# Fitting a helical minibinder to PdxA

How do you grip a small greasy patch bordered by charges? That is the problem posed by this site on PdxA, the 4-hydroxythreonine-4-phosphate dehydrogenase of Coxiellaceae. Covering hydrocarbon is favorable, but any charge stripped of water needs a new partner.

Here is the target: MKNPIVITPGEPAGIGPDIVIKMVQRKLPISFVVVADRTLLIKRAKALGLRIPDNVEIHHVPLQELSIMGKPNPKNSEYVLETLQVAADGCLIKAFKALVTGPVSKTVINDAGIPFTGHTEWLATHANVTNTVMLFVADDLKVALYTTHVPLSQVPALVNKSSLEKCIRLLHSGLKKYFLIETPIIALCGLNPHAGEQGLLGKEELSTIIPVMDLLNREGFSLTGPFSSDTAFTPLAIRSCDAILAMYHDQGLTPIKALNFNHIVNMTLGLPYIRTSVDHGTAFNLAGTGVANETSLIRAIELAQKIS

And the 69-residue starting binder: MYTFTEALYFLYDLREEGVIDSDEVREYYYRLVRFRSRSGRFRNSNREINRFFRFLLRRRRRFRRRRRR

Modelled complex:
């Protein structure tokens, strides 16, 4: 095993420690390092009735204050960000081959007076990257999102030629590099019902999406659509492409979540290293109870291993 | 004087040149992080940090001499 995967459990008061401790019991044939407070992990394992195996490598980063299960303390936000910095810097110099992140709380970090809008934005800024693409992977289904956490009313204005071209190029490059697809077939959803119905139900397909697709297809891309989203996720449509590009969050996430409960891995394209993430939050009310499900973390680790 | 960032890229360059391997880059990275954490700041004037860099520089010189043969 050359470079290990690095794992950050995230918010110490949430289920991040729980799912890491449960994951290590599974003895996956995968080399990894956990970046966390060692005492935090030992105490959480005891609360779960478990032990951390002696062969588990932990890179210690100290908490500022004791962490109480289910009761976040904003003063530990410095710890959360330090674990991310250690992991991300290690990935940048290839001391680690990939980053797998557990859940954090934007609210807790902002309550500490630290501006924070999420892992993706923090990691991109830390790596001096301006463009990323969020990709959800579930078995053979890959769904990229053109827009993410913006109000739906703002999405039409964000559909422009320059930004869409950059998104498609980044997705295309990621499919070739990480999934080893020589000529990725990317199916685009339209923005509007029936993909705008030739302009009757919106103009963005004719004015923006189709022109970008034509440009890139002349360049040798294999872009199909734009499809109505009500047909883009049929079994036949899914089998006909390597990835689907949705124009907005719920257009892409609703069908993938309906089909692939607990199997979805969130991946960030555009970073200079592989990053995958769990698909859930901190779940403070479940911390230390033993009911948190480690499957999302395991799937994120397995994908990171497979594509590195 | 080396900043933490400059030290990171020095380790990366040594790995890319083949002076140190992947296990060594990770071990040495942990030492850099520990130096930063213990002092609250990363400083070239620290005797341990300077000894560590002299060790790495000597290793790079020996590696480059061997490649000439």
């Amino acid at each position: 095993m050359k470079n290990p995967i690095v794992i950050t459990p995230g918010e110490p008061a949430g289920i991040g420690p729980d799912i890491v401790i449960k994951m290590v019991q599974r003895k996956l044939p995968i080399s990894f390092v956990v970046v966390a407070d060692r005492t935090l992990l030992i105490k959480r394992a005891k609360a779960l009735g478990l032990r951390i195996p002696d062969n588990v490598e932990i890179h210690h980063v100290p908490l500022q204050e004791l962490s109480i299960m289910g009761k976040p303390n904003p003063k530990n936000s410095e710890y959360v960000l330090e674990t991310l910095q250690v992991a991300a810097d290690g990935c940048l110099i290839k001391a680690f081959k990939a980053l797998v992140t557990g859940p954090v709380s934007k609210t807790v970090i902002n309550d500490a007076g630290i501006p924070f809008t999420g892992h993706t934005e923090w990691l991109a800024t830390h790596a001096n990257v301006t463009n990323t693409v969020m990709l959800f992977v579930a078995d053979d289904l890959k769904v990229a999102l053109y827009t993410t956490h913006v109000p739906l009313s703002q999405v039409p204005a964000l559909v422009n030629k320059s930004s869409l071209e950059k998104c498609i190029r980044l997705l295309h490059s990621g499919l070739k590099k990480y999934f080893l697809i020589e000529t990725p077939i990317i199916a685009l959803c339209g923005l509007n019902p029936h993909a705008g119905e030739q302009g009757l139900l919106g103009k963005e397909e004719l004015s923006t999406i189709i022109p970008v697709m034509d440009l890139l297809n002349r360049e040798g891309f294999s872009l199909t659509g734009p499809f109505s989203s009500d047909t883009a996720f049929t079994p036949l449509a899914i089998r006909s492409c390597d990835a689907i590009l949705a124009m907005y969050h719920d257009q892409g996430l609703t069908p993938i979540k309906a089909l692939n409960f607990n199997h979805i891995v969130n991946m960030t394209l555009g970073l200079p290293y592989i990053r995958t993430s769990v698909d859930h939050g901190t779940a403070f009310n479940l911390a230390g109870t033993g009911v948190a499900n480690e499957t999302s973390l395991i799937r994120a680790i397995e994908l990171a291993q497979k594509i590195s | 004087m080396y900043t933490f960032t400059e030290a990171l890229y020095f380790l990366y360059d040594l790995r890319e040149e083949g002076v140190i391997d992947s296990d060594e880059v990770r071990e040495y990275y942990y030492r850099l992080v520990r130096f930063r954490s213990r002092s609250g700041r990363f400083r070239n004037s620290n005797r341990e940090i300077n000894r560590f860099f002299r060790f790495l520089l000597r290793r790079r010189r020996r590696f480059r001499r061997r490649r000439r043969r």

The target's patch includes Val86, Ile93, Ala95 and Phe96, with Glu57, Glu82, Asp89 and Lys94 nearby. Every structure here is predicted, and every binding outcome is computed from it rather than measured.

Each variant is made from the template, the best design so far, and its swaps carry forward only if it becomes the new template. Swapped residues always belong to the binder, and the partners they touch to the target.

## Tyrosine 12 to isoleucine, tyrosine 29 to histidine

Tyr12 rests against Ile93 and Lys94, while Tyr29 covers the patch and hydrogen-bonds to the backbone of Val86 and Gly90. It would seem that these swaps leave predicted affinity far lower. No reliable binding arrangement emerges, perhaps because smaller, more polar histidine covers the patch poorly, though either swap could be responsible.

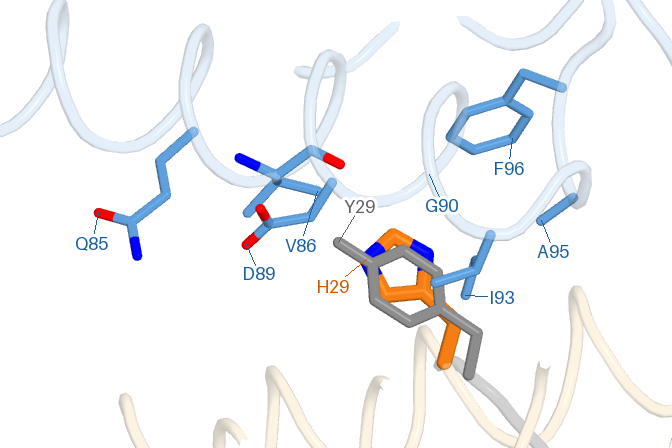
Tyrosine 29 to histidine, with the old side chain gray, the new one orange, and target residues including Val86 and Phe96 blue. Dashes in these pictures mark polar contacts in a single prediction; some don't hold up in repeat predictions, and the text doesn't count them.

## Tyrosine 12 to arginine, tyrosine 29 to phenylalanine, serine 37 to arginine

The same tyrosines change, along with Ser37, which grazes Glu82. Modelled against the target, this variant shows a large gain in affinity and becomes the template.

Phe29 covers most of the patch without a hydroxyl, suggesting that those backbone hydrogen bonds are dispensable. Arg12 hydrogen-bonds to the backbone of Leu92. Arg37 meets Pro62 and takes over the Glu82 salt bridge from binder Arg36. We cannot credit any one swap.

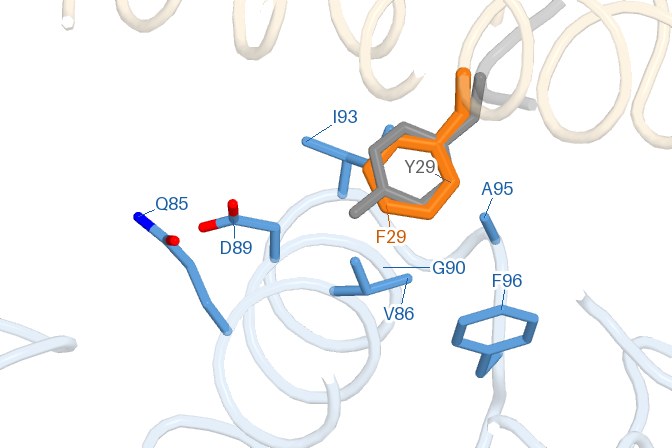
Tyrosine 29 to phenylalanine, among target Val86, Gly90, Ile93 and Phe96.

## Leucine 8 to alanine, aspartate 21 to threonine, arginine 26 to tyrosine, arginine 37 to methionine

Leu8 touches Asp89 and Ile93; Arg26 touches Pro4, Ala95 and Phe96; Arg37 pairs with Glu82; and Asp21, in a loop, has no steady partner. Upon these swaps, the complex is predicted to form less readily. Tyr26 hydrogen-bonds to Glu57 and His59, but this may not repay the lost salt bridge and Ala8's reduced packing.

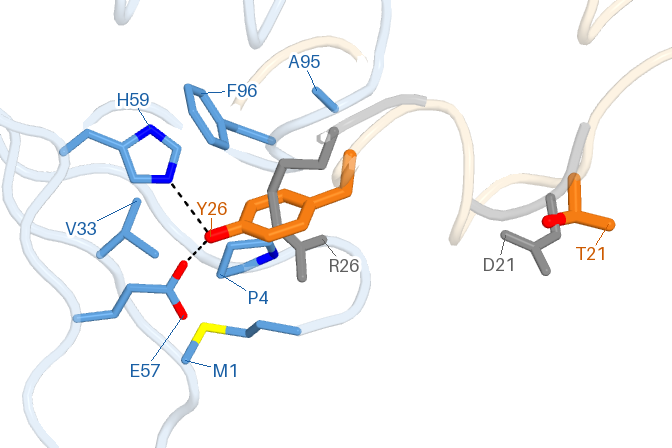
Arginine 26 to tyrosine and aspartate 21 to threonine, with target Pro4, Glu57 and His59.

## Phenylalanine 4 to tyrosine, glycine 40 to lysine

Phe4 just brushes Asp89, and Gly40 has no lasting contact. This variant is predicted to bind more avidly than the template, and replaces it. Tyr4 hydrogen-bonds to Asp89, and binder Arg36 to target Gln85. A hydroxyl suits a carboxylate, although Lys40, still unpartnered, might also help by steadying the second helix.

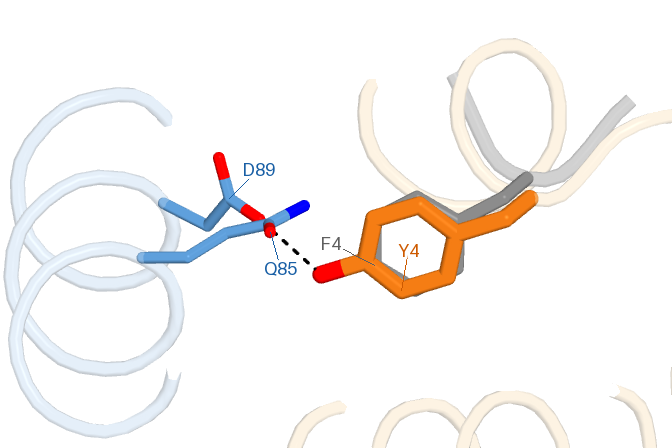
Phenylalanine 4 to tyrosine, beside target Gln85 and Asp89.

## Arginine 47 to aspartate, glutamate 48 to glutamine, isoleucine 49 to methionine

All three sit in the third helix, off the interface. The swaps appear to leave computed affinity lower. None of the new residues engages the target, and binder Lys40 even gains a salt bridge to Glu82, so the contacts don't explain this.

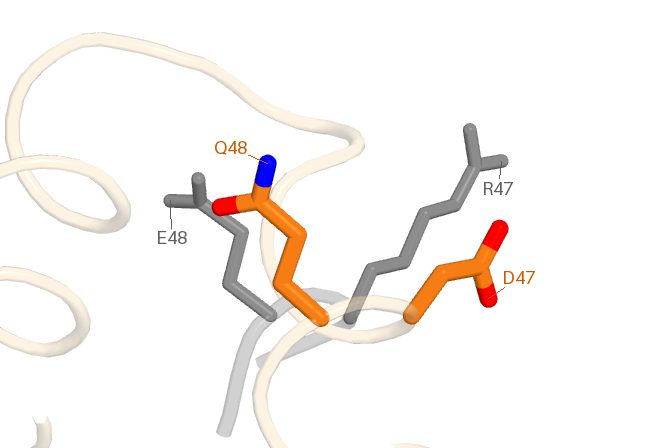
Arginine 47 to aspartate and glutamate 48 to glutamine, with no target residue nearby.

## Leucine 11 to phenylalanine, valine 25 to glutamine, arginine 26 to glutamine

Leu11 leans on Ile93, Val25 skims Ile93 and Ala95, and Arg26 lies across Pro4, Ala95 and Phe96. For this variant, the prediction is a large loss in affinity. It finds no dependable placement; crowding at 11 or added polarity at 25 could be why.

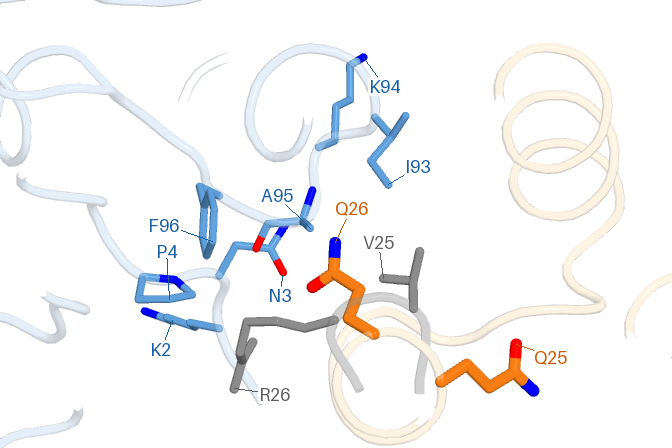
Arginine 26 to glutamine and valine 25 to glutamine, laid onto the template's pose near target Pro4 and Ala95.

## Arginine 15 to proline, tyrosine 30 to lysine, arginine 36 to asparagine, arginine 37 to tyrosine

Arg15 grazes Ile93 and Lys94, Arg36 bonds to Gln85, and Arg37 touches Pro62. Tyr30 hydrogen-bonds to Glu57 while covering His59 and Phe96. With these swaps, the complex is expected to form far less readily. Its geometry is uncertain, plausibly because proline disrupts the first helix and lysine cannot replace a ring.

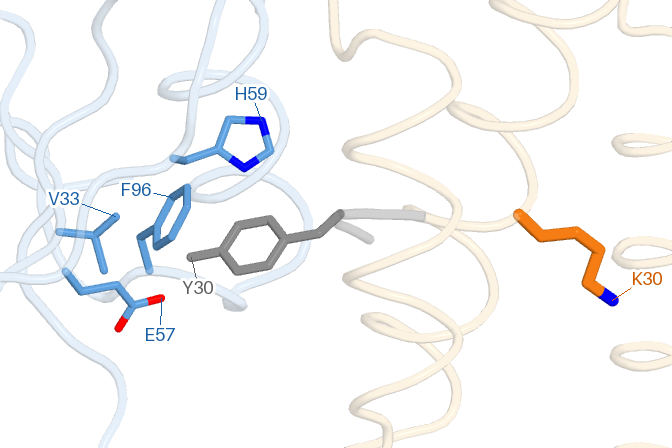
Tyrosine 30 to lysine, laid onto the template's pose near target Glu57, His59 and Phe96.

## Tyrosine 9 to leucine, arginine 12 to methionine, aspartate 23 to serine, arginine 26 to lysine

Tyr9 brushes Leu92, Asp23 brushes Met1, Arg12 contacts Ile93, and Arg26 spans Pro4, Ala95 and Phe96. The variant is predicted to bind less avidly than the template. Met12 keeps Ile93, but positions 9 and 23 disengage. Lys26 pairs with Glu57 yet leaves Ala95 and Phe96, hinting that charge alone is not enough here.

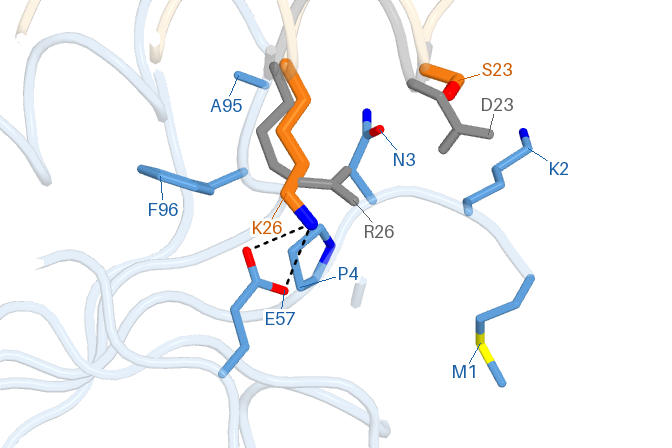
Arginine 26 to lysine and aspartate 23 to serine, with target Met1, Pro4 and Glu57.

## Arginine 26 to methionine, phenylalanine 29 to leucine

Both residues touch Phe96, with Phe29 also reaching Val86, Asp89, Gly90 and Ile93. It would seem that this pair leaves modelled affinity much lower. Leu29 retains only Ile93 and Phe96, and Met26 loses Phe96. Poorer coverage of the patch is the likely cost.

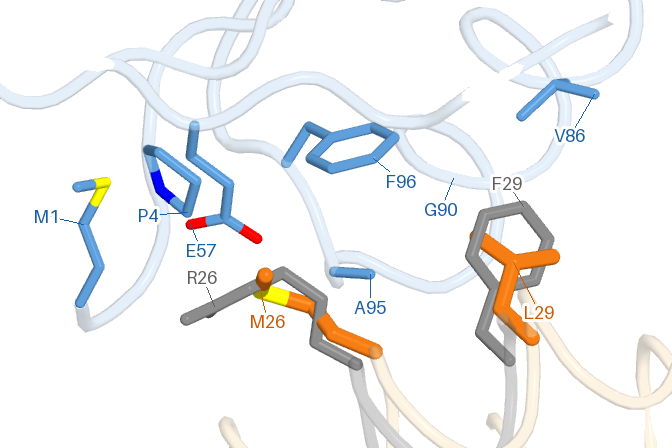
Phenylalanine 29 to leucine and arginine 26 to methionine, with target Pro4, Val86 and Phe96.

## Tyrosine 4 to glutamate, tyrosine 9 to tryptophan, leucine 11 to tyrosine, phenylalanine 29 to tyrosine

Tyr4 bonds to Asp89, Tyr9 skims Leu92, Leu11 meets Ile93, and Phe29 covers the patch. Computed against the target, this variant shows a large loss in affinity. No convincing complex appears. Glutamate may repel Asp89, or a ring at 11 may not fit.

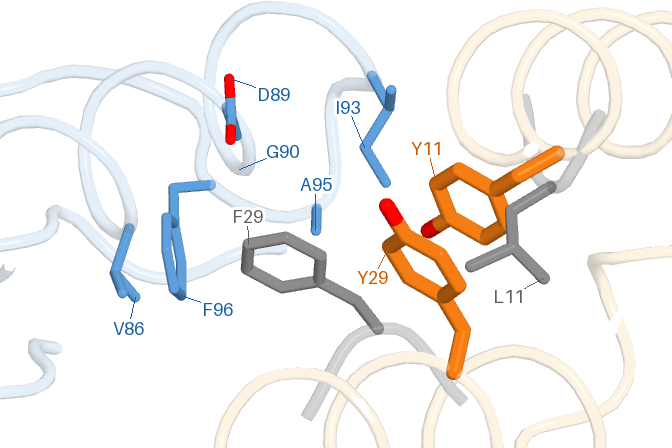
Phenylalanine 29 to tyrosine and leucine 11 to tyrosine, laid onto the template's pose near target Ile93 and Phe96.

## Valine 33 to alanine, isoleucine 49 to methionine

Binder Val33 sits against Val86, while Ile49 is off the interface. Upon these swaps, the modelled complex forms less readily. Ala33 hardly reaches Val86, binder Arg36 releases Gln85, and binder Arg37 shifts from Pro62 toward His59. Lost packing might matter, but so might Met49, which also featured in the third-helix variant.

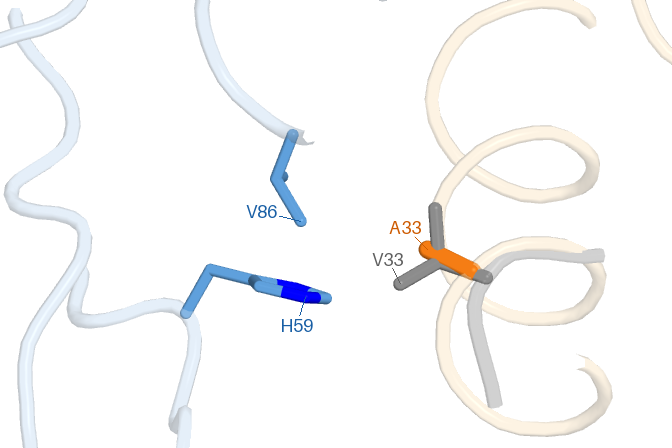
Valine 33 to alanine, beside target His59 and Val86.

## Threonine 5 to arginine, phenylalanine 10 to leucine, valine 33 to alanine

Of these, only Val33 has a steady partner, Val86. This variant is expected to bind about as well as the template, which stays. Arg5 forms a salt bridge with Asp89 and a hydrogen bond with His126. Either that offsets the smaller Ala33, or alanine costs little.

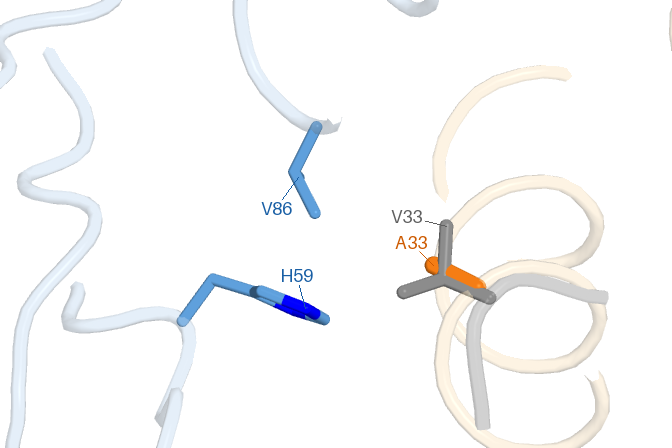
Valine 33 to alanine, with target His59 and Val86.

## Tyrosine 9 to tryptophan, serine 22 to asparagine, valine 25 to leucine, serine 39 to glycine

Tyr9 only grazes Leu92, as Ser22 does Asn3, and Val25 does Ile93 and Ala95; Ser39 has no regular partner. These swaps appear to leave predicted affinity higher, giving us a new template. Trp9 now settles against Leu92, Asn22 against Asn3, and Leu25 against Ala95. Larger side chains probably close gaps at the rim, though their contributions cannot be separated.

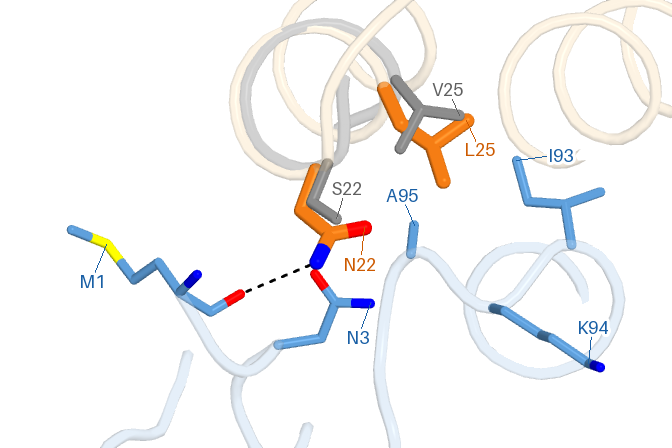
Valine 25 to leucine and serine 22 to asparagine, with target Asn3 and Ala95.

## Leucine 11 to alanine, phenylalanine 29 to methionine

Leu11 touches Ile93, and Phe29 spans the patch. For this variant, we get a computed loss in affinity. Ala11 loses contact, and Met29 gives up Val86 and Asp89. A flexible chain seems to cover less than a flat ring, though both swaps may contribute.

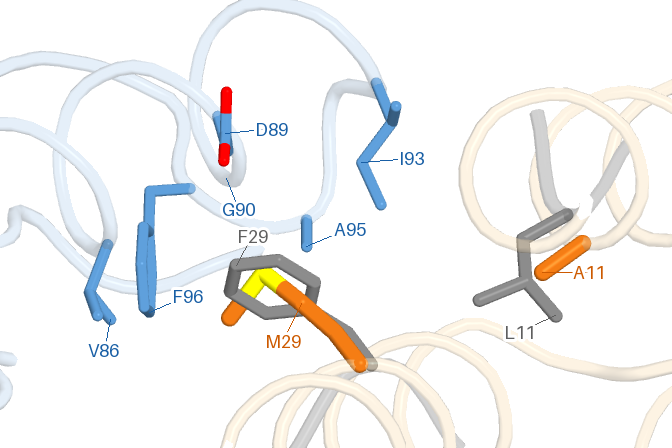
Phenylalanine 29 to methionine and leucine 11 to alanine, with target Val86, Ile93 and Phe96.

## Valine 33 to alanine, arginine 47 to glutamate, arginine 51 to glutamate

Val33 contacts Val86, and neither arginine engages the target. After these swaps, the complex is predicted to form about as readily, so the template stands. Ala33 eases off Val86, while binder Arg37 trades Pro62 for His59 and Glu82, possibly compensating. The glutamates remain off the interface.

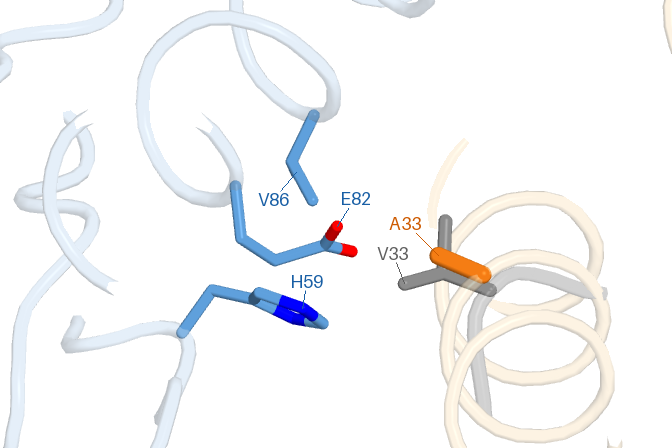
Valine 33 to alanine, near target His59, Glu82 and Val86.

## Tryptophan 9 to tyrosine, valine 33 to alanine

Trp9 rests on Leu92, and Val33 on Val86. This variant is predicted to bind about as well as the template, which is retained. Both contacts loosen, and binder Arg37 again shifts toward His59. Neither larger side chain looks essential.

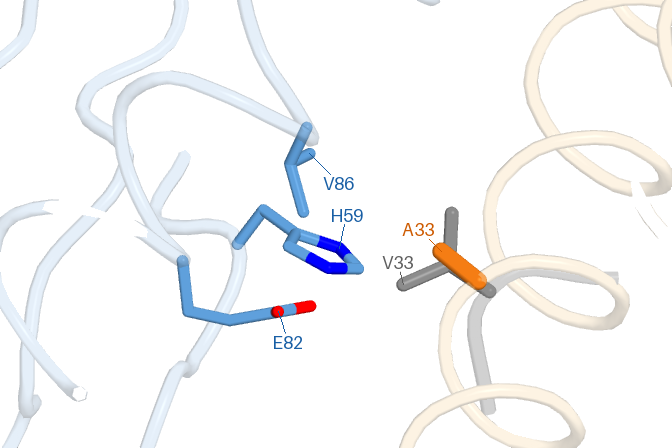
Valine 33 to alanine, alongside target His59, Glu82 and Val86.

## What this target wants

The best design is predicted to bind far better than the start. It carries Tyr4, Trp9, Arg12, Asn22, Leu25, Phe29, Arg37, Gly39 and Lys40.

Its sequence is: MYTYTEALWFLRDLREEGVIDNDELREYFYRLVRFRRRGKRFRNSNREINRFFRFLLRRRRRFRRRRRR

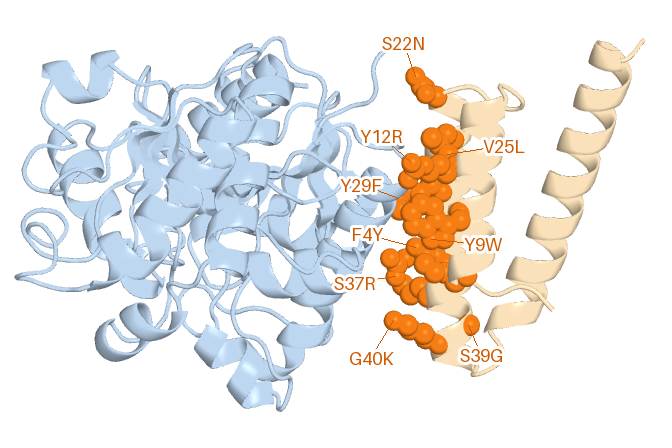
The whole final complex, with the target pale blue, the binder pale orange, and changed side chains as orange spheres.

The predictions favor a hydrophobic center: phenylalanine at binder position 29 spanning the patch, with leucines at 8 and 11 against target Ile93. Beside it, binder Arg26 and Tyr30 each combine packing on target Phe96 with a polar bond to Glu57.

Around that center, they favor partners for the target's acids: binder Tyr4 for Asp89, and binder Arg36, Arg37 and Lys40 for Glu82. Binder Arg12 reaches the target's backbone at Leu92. Fuller side chains at 9, 22 and 25 are favored as a group, while position 33 often tolerates alanine.

Because the swaps come in combinations, the warnings are inferences. The predictions disfavor histidine, leucine or methionine at 29, trimming leucine 8 or 11, rings at 11, replacing Arg26, proline within the first helix, and an acid facing target Asp89.